Shaping a nanobody against a DnaA N-terminal domain-containing protein

A tryptophan on one of the target's helices is the most distinctive residue of this site. Leucines and a phenylalanine join it in a hydrophobic patch, and the rest of the site includes several arginines, asparagines and aspartates. The target is a DnaA N-terminal domain-containing protein from Actinomycetota, and the sequence shown may be a single domain of it.

Target sequence: MELQEIRNRWNEVLDAVLEVDRVSWLSFFDARLAEFDGTVLTLDFSDARKLSSSHEFSQVRINQHQILTQAIYKVFNIEVRIAEQ

The binder is a nanobody of 122 residues, with three variable loops, CDR1 to CDR3, mounted on a framework.

Starting design: QVQLVESGGGSVQPGGSLRLSCVVSGYSISNSFVGWFRQVPGKGLEWVSGIRVSTSKTYYADSVKGRFTISQDNAKNTVYLQMNSLKPEDTAMYYCAALLSDERIGEVRAYWGKGTQVTVSS

The two are predicted to dock like this:
Amino acid sequence: MELQEIRNRWNEVLDAVLEVDRVSWLSFFDARLAEFDGTVLTLDFSDARKLSSSHEFSQVRINQHQILTQAIYKVFNIEVRIAEQ
Amino acid sequence: QVQLVESGGGSVQPGGSLRLSCVVSGYSISNSFVGWFRQVPGKGLEWVSGIRVSTSKTYYADSVKGRFTISQDNAKNTVYLQMNSLKPEDTAMYYCAALLSDERIGEVRAYWGKGTQVTVSS
């Protein structure tokens, strides 16, 4: 599984997150997919921070990684861990 | 160049209705997620509604369910928000955003409009 394969269907992952939890979807919808080494998917929030002013994006995003990994599993049937850069 | 333009805002009395439009140019919305957000001055953005254009599956914040209806006209590259039974707390600047693929790298990105003002007061 290559990073570009994940990028190509990322909209399905985001839709799966939205079905479960709106707050989690808001935390991830504008992240960029920076790297994937086969196990760890690295997200980049540089652009997201430019768009947020006094938004509900918060440090609780770490608690939401499980919702994101479950959505990835639903779409791709792979287990990944999430890192942020 | 991708552009999103909102229209249809205005002033209405409580209980009134407005229909917002989000016209997208420079990119087809056929495979996109399009959402409506709103902001009261001095507060953060609040998600209101969204639609997956390809399936027409719709999503709503609890505060607007039953009053607002999102829809799309793919032929016009446009998404609508029908707002009924408007309340003073619906007063905000309304923005549309579309999650579109960046053709250079095949990665989904959010593109935003400039907003349209909705004011609900007696």

Numbering runs sequentially along each chain and follows no antibody scheme. All structures and outcomes here are computed rather than measured, with each change in binding read from how a structure prediction model scores the variant's interface. Each round makes substitutions in the reference, meaning the best binder so far, which at first is the starting design.

Round 1 combines R52F, G106A and A110P. Arg52 in CDR2 lies against target Asn11 and forms a salt bridge with Asp15. In CDR3, Gly106 grazes target Gln4, Arg7 and Asn8, and Ala110 grazes target Phe29 and Asp30. The variant ranks far worse, and the model cannot place it with confidence. Losing the salt bridge may contribute, but the three effects cannot be separated.

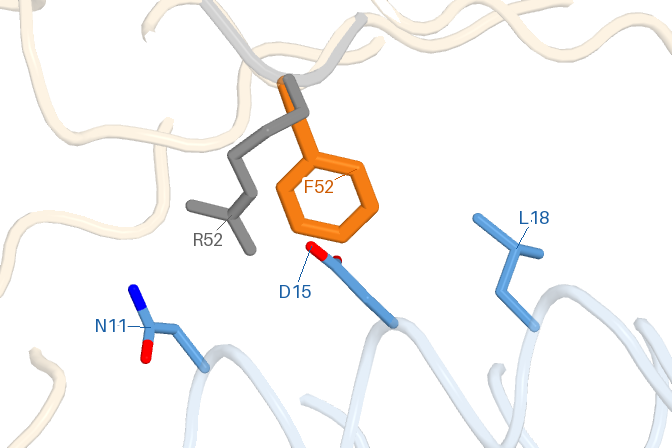
R52F, with the variant laid onto the reference pose, shows the old side chain in gray, the new one in orange, and target Asn11, Asp15 and Leu18 in blue. Dashes in these pictures mark polar contacts in a single prediction; the text counts only contacts that most of the models share.

Round 2 makes F33Y in CDR1, where Phe33 rests on target Leu18 and Trp25. The substitution is predicted to diminish binding sharply, and no reliable pose emerges. Tyrosine adds only a hydroxyl, so this hydrophobic spot probably lacks either room or a hydrogen-bond partner for it.

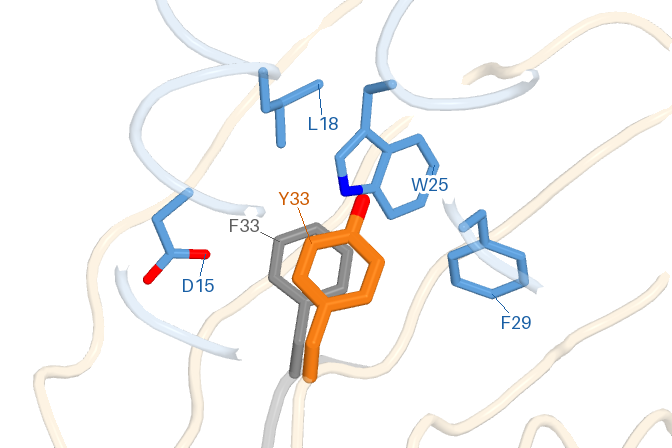
F33Y is shown with target Asp15, Leu18, Trp25 and Phe29.

Round 3 tries R52Y alone, again replacing the arginine that meets target Asn11 and Asp15. The result is far inferior by the score, and its placement is uncertain. A neutral ring cannot form a salt bridge, which suggests that the pairing with Asp15 matters and fits round 1 as well.

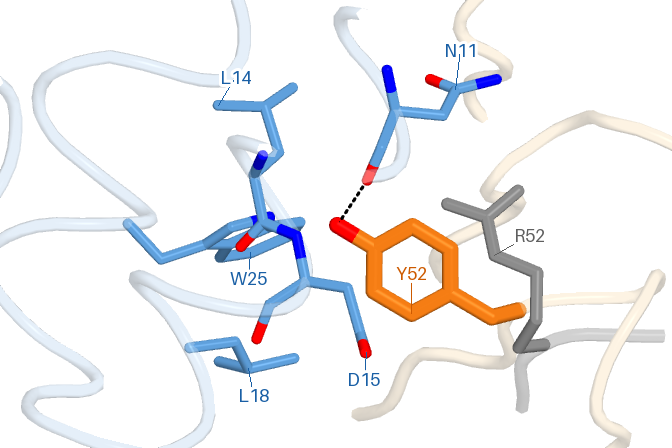
R52Y appears beside target Asn11, Leu14, Asp15, Leu18 and Trp25.

Round 4 brings together Y59F, L99K and E107L. Tyr59 in CDR2 contacts target Leu18 and Glu19, hydrogen bonding to the latter. In CDR3, Leu99 leans on target Phe29, while Glu107 forms a salt bridge with target Arg7, lies against Arg32 and hydrogen bonds to the Leu33 backbone. The set is expected to reduce affinity greatly and gives no dependable pose. A charged lysine beside the hydrophobic patch is a plausible cause, though it is not tested alone.

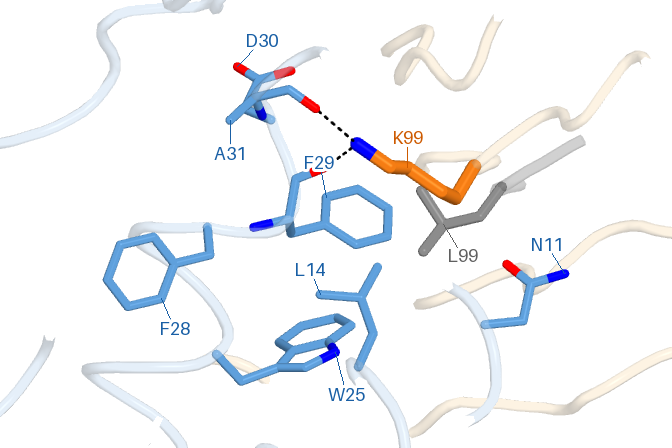
L99K is drawn among target residues including Asn11, Leu14, Trp25 and Phe29.

Round 5 makes S101Q at a CDR3 serine with no consistent target contact. The variant ranks better and becomes the reference. Gln101 only brushes target Arg7 and Asn8. Elsewhere, binder Gly106 gains a backbone hydrogen bond to target Gln4, binder Arg109 settles against target Arg32 despite their like charges, and binder Arg52 loses its packing with target Asn11. The benefit may therefore come indirectly, through an adjustment of the loop.

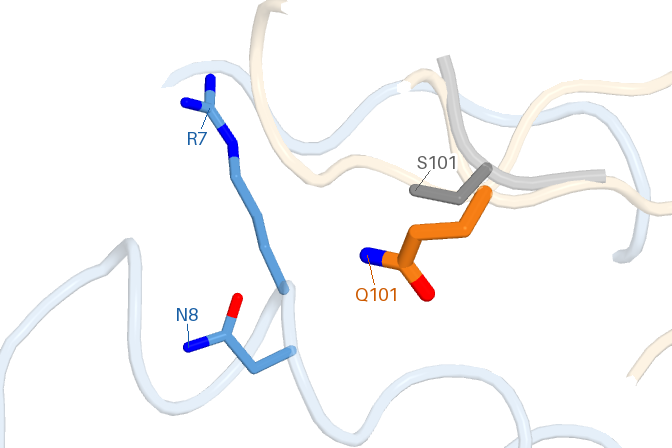
S101Q is shown near target Arg7 and Asn8.

Round 6 tests R109H in CDR3. Besides lying against target Arg32, Arg109 forms a salt bridge with target Asp47. Predicted binding diminishes steeply. His109 holds no lasting contact, the pose shifts, and binder Tyr59, Gly106 and Glu107 lose hydrogen bonds, although binder Trp47 and Arg52 gain some packing. The long, positive side chain apparently supplies more than any repulsion from Arg32 costs.

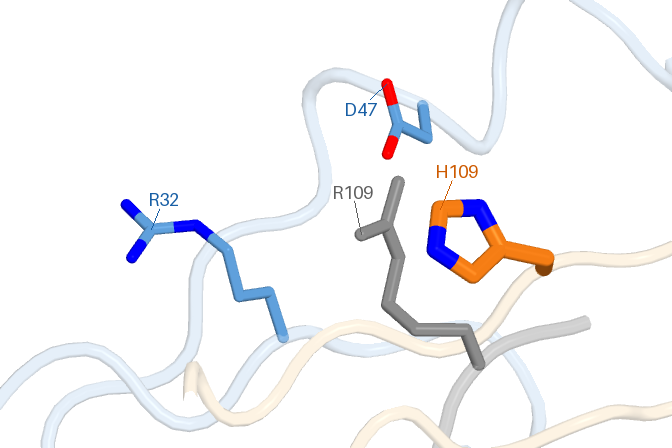
R109H is shown with target Arg32 and Asp47.

Round 7 introduces G106R, at the glycine whose backbone hydrogen bonds to target Gln4. The score is essentially unchanged, so the reference stays. Arg106 keeps that bond and adds packing against Gln4, and binder Gln101 gains a hydrogen bond to the backbone of target Arg7. Binder Glu107, however, gives up its packing with target Arg32 and its bond to Leu33, so gains and losses may cancel.

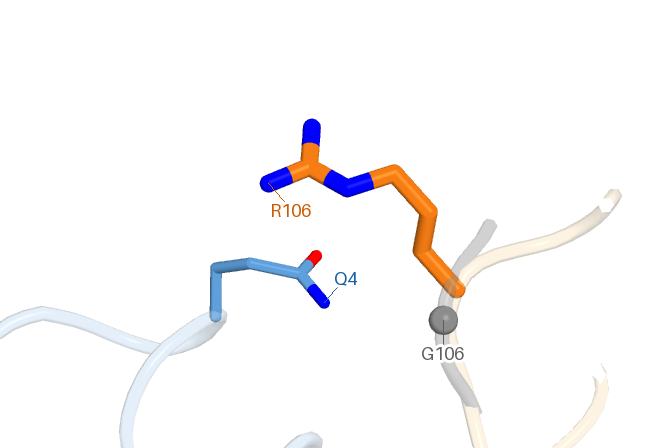
G106R appears next to target Gln4.

Round 8 makes L99P, replacing the CDR3 leucine that rests on target Phe29. This is predicted to boost binding substantially, and it joins S101Q in the reference. Pro99 nestles against target Leu14, Trp25 and Phe29, and its backbone hydrogen bonds to Asn11. Framework Leu45 gains a backbone hydrogen bond to target Ser52, while binder Glu107 loses the same contacts as in round 7. The compact ring probably fits the hydrophobic patch well, and its restricted backbone may steady the loop.

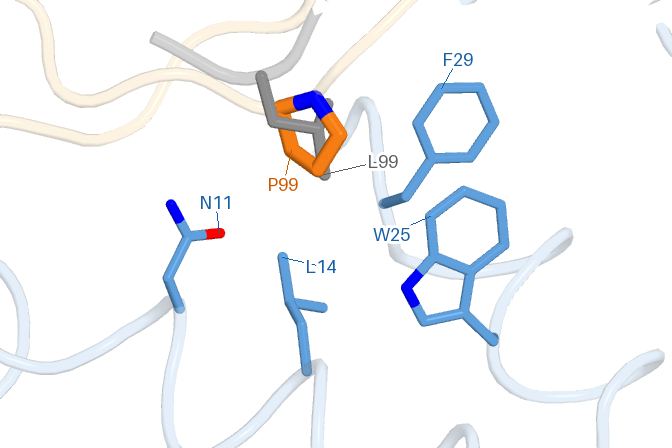
L99P is drawn with target Asn11, Leu14, Trp25 and Phe29.

Round 9 tries E107M. In the current reference, Glu107 lies along target Arg7 and forms salt bridges with both Arg7 and Arg32. The variant ranks about level and is not kept. Met107 packs against both arginines, so contact with their long side chains seems able to make up for the lost charge pairing.

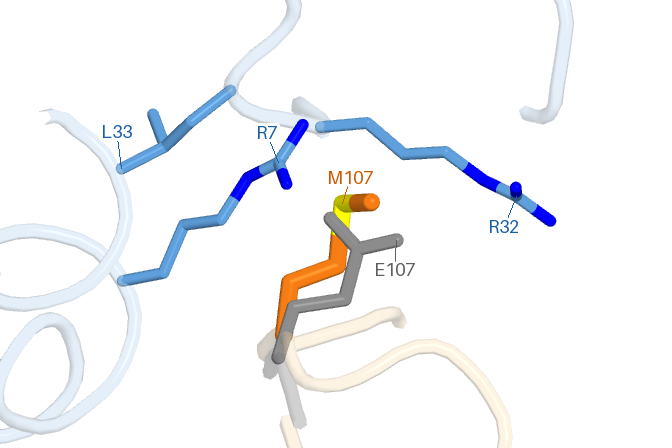
E107M is shown with target Arg7, Arg32 and Leu33.

Round 10 makes Y59W in CDR2, where Tyr59 now contacts just target Leu18. Expected affinity hardly moves, and the reference stands. Trp59 retains Leu18 and also reaches target Arg22, but the extra surface apparently adds little.

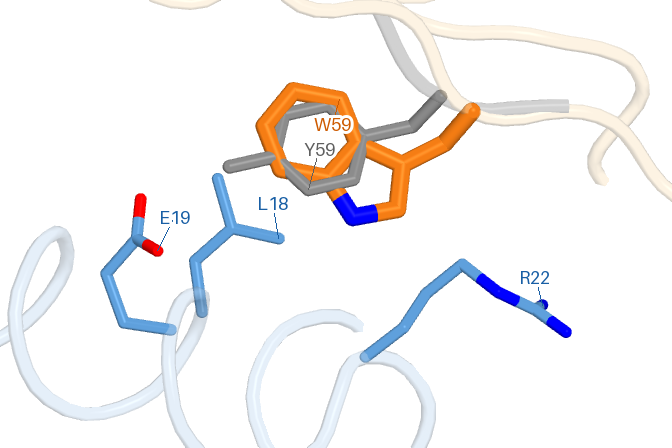
Y59W appears beside target Leu18, Glu19 and Arg22.

Round 11 tests Y59F, removing the hydroxyl from the same tyrosine next to target Leu18. The variant is comparable by the score, and tyrosine stays. Phe59 rests on target Arg22 instead. With three aromatic residues performing alike, neither the hydroxyl nor the exact ring contact seems important in this reference.

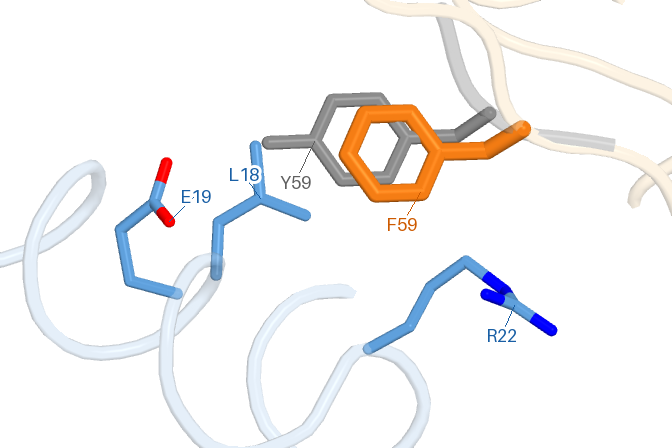
Y59F is drawn with target Leu18, Glu19 and Arg22.

Round 12 combines L100I, G106R and R109K in CDR3. Leu100 skims target Asn11, the Gly106 backbone bonds to target Gln4, and Arg109 lies against target Arg32. Together they are expected to enhance affinity, and all three enter the reference. Ile100 and Lys109 keep much the same contacts as their predecessors, while Arg106 adds packing against Gln4. G106R alone is neutral in an earlier reference, so no single substitution can take the credit, and the contacts do not clearly explain the gain.

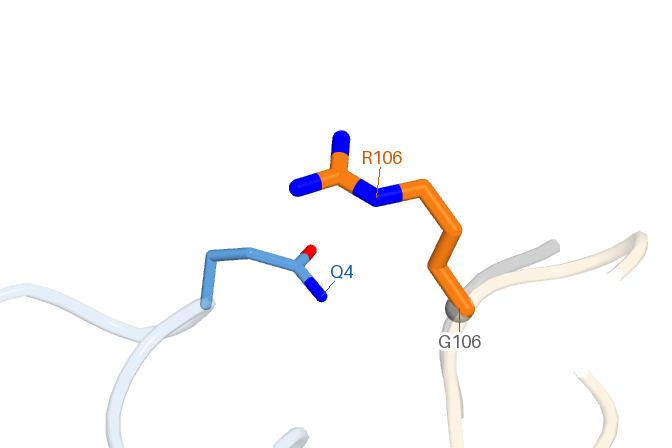
G106R, one of this round's substitutions, is shown with target Gln4.

Round 13 makes A97F at the base of CDR3, where Ala97 has only glancing contact with target Phe29. The variant ranks worse. Phe97 reaches target Trp25 and Phe29, but binder Pro99 loses its packing against both and against Leu14. New polar contacts from binder Lys57 and Tyr59 to target Glu19 do not make up the difference. The large ring probably competes with the proline for the same patch.

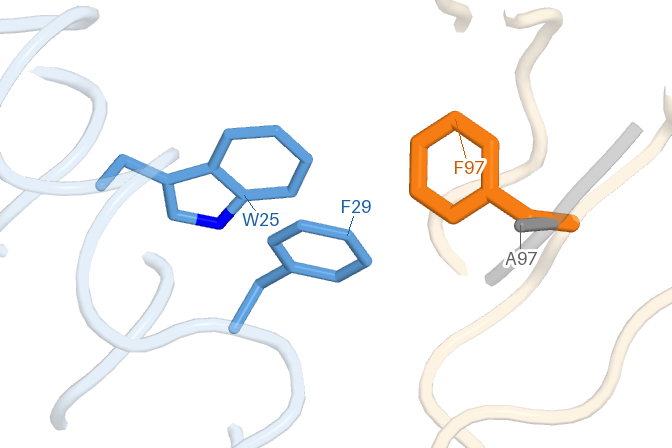
A97F appears with target Trp25 and Phe29.

Round 14 applies F33P, I105V and E107V. Phe33 sits on target Leu18 and Trp25, Ile105 brushes target Arg32, and Glu107 packs and pairs its charge with target Arg7 and Arg32. By the score this design is far inferior, and the model finds no convincing pose. Loss of the Phe33 ring is a reasonable suspect given round 2, but either valine could contribute.

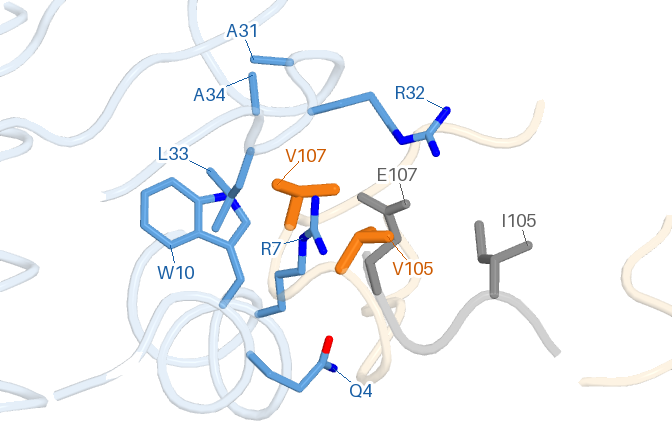
E107V and I105V, with the variant laid onto the reference pose, are shown near target residues including Gln4, Arg7, Trp10 and Arg32.

Round 15 groups F33Y, I100P and V108I. Phe33 contacts target Leu18 and Trp25, Ile100 lightly meets target Asn11, and Val108 in CDR3 fits against target Trp10 and Asn11. A large reduction in affinity is predicted, with no trustworthy pose. F33Y is damaging alone in round 2 and could account for this, so little can be concluded about the other two.

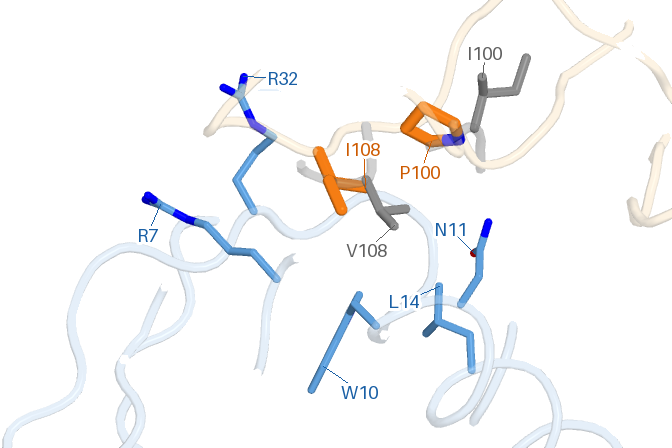
V108I and I100P, with the variant laid onto the reference pose, are drawn with target Arg7, Trp10, Asn11, Leu14 and Arg32.

Round 16 makes V108G, removing the side chain that lies against target Trp10 and Asn11. The variant ranks far worse. Gly108 only skirts target Ala31, Arg32 and Leu33. Binder Gln101 moves against target Trp10 and binder Lys57 pairs with target Glu19, but the bonds from binder Leu45, Arg106 and Glu107 to target Lys50, Gln4 and Arg7, respectively, are lost. Valine likely anchors this stretch of CDR3 in a way that flexible glycine cannot.

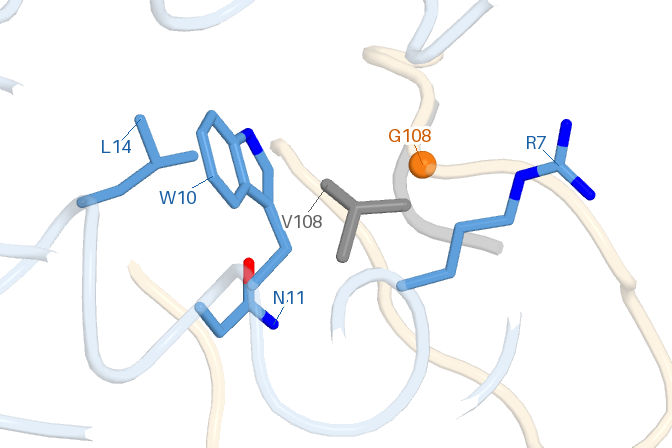
V108G is shown with target Arg7, Trp10, Asn11 and Leu14.

The best design overall is the reference from round 12, carrying L99P, L100I, S101Q, G106R and R109K. It ranks far better than the starting design, and its interface is predicted with confidence.

Final design: QVQLVESGGGSVQPGGSLRLSCVVSGYSISNSFVGWFRQVPGKGLEWVSGIRVSTSKTYYADSVKGRFTISQDNAKNTVYLQMNSLKPEDTAMYYCAAPIQDERIREVKAYWGKGTQVTVSS

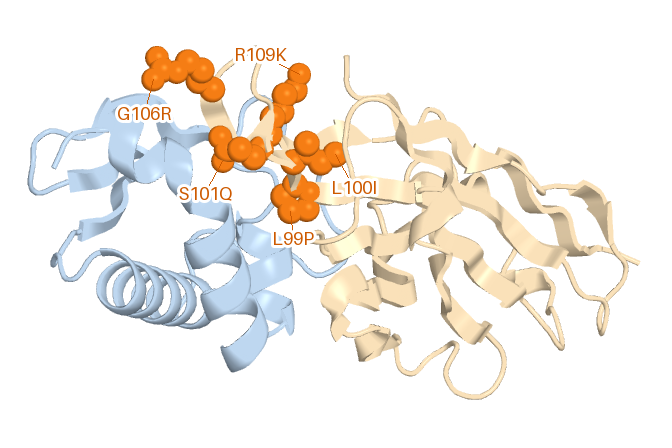
The whole final complex is shown with the target in pale blue, the binder in pale orange, and the side chains that differ from the start as orange spheres.

Against this target, the predictions favor close, nonpolar coverage of the patch around Trp25. Binder Phe33 covers target Leu18 and Trp25, and Pro99, the source of the largest predicted gain, covers target Leu14, Trp25 and Phe29. The framework, left unchanged throughout, extends this surface: its Phe37, Trp47 and Trp112 together meet target Arg22, Leu26, Phe29, Arg49 and Leu51, and its Leu45 forms backbone hydrogen bonds with target Lys50 and Ser52.

Around that core, the predictions favor a binder with arginine at 52 facing target Asp15, valine at 108 against target Trp10 and Asn11, glutamine over serine at 101, and a long positive side chain at 109. There is more freedom at 59, where tyrosine, phenylalanine and tryptophan rank alike, at 106, which accepts glycine or arginine, and at 107, where glutamate and methionine both reach the target's arginines. The changes to avoid are a hydroxyl on the ring at 33, an aromatic residue at 52, a bulky ring at 97 beside Pro99, glycine at 108 and histidine at 109.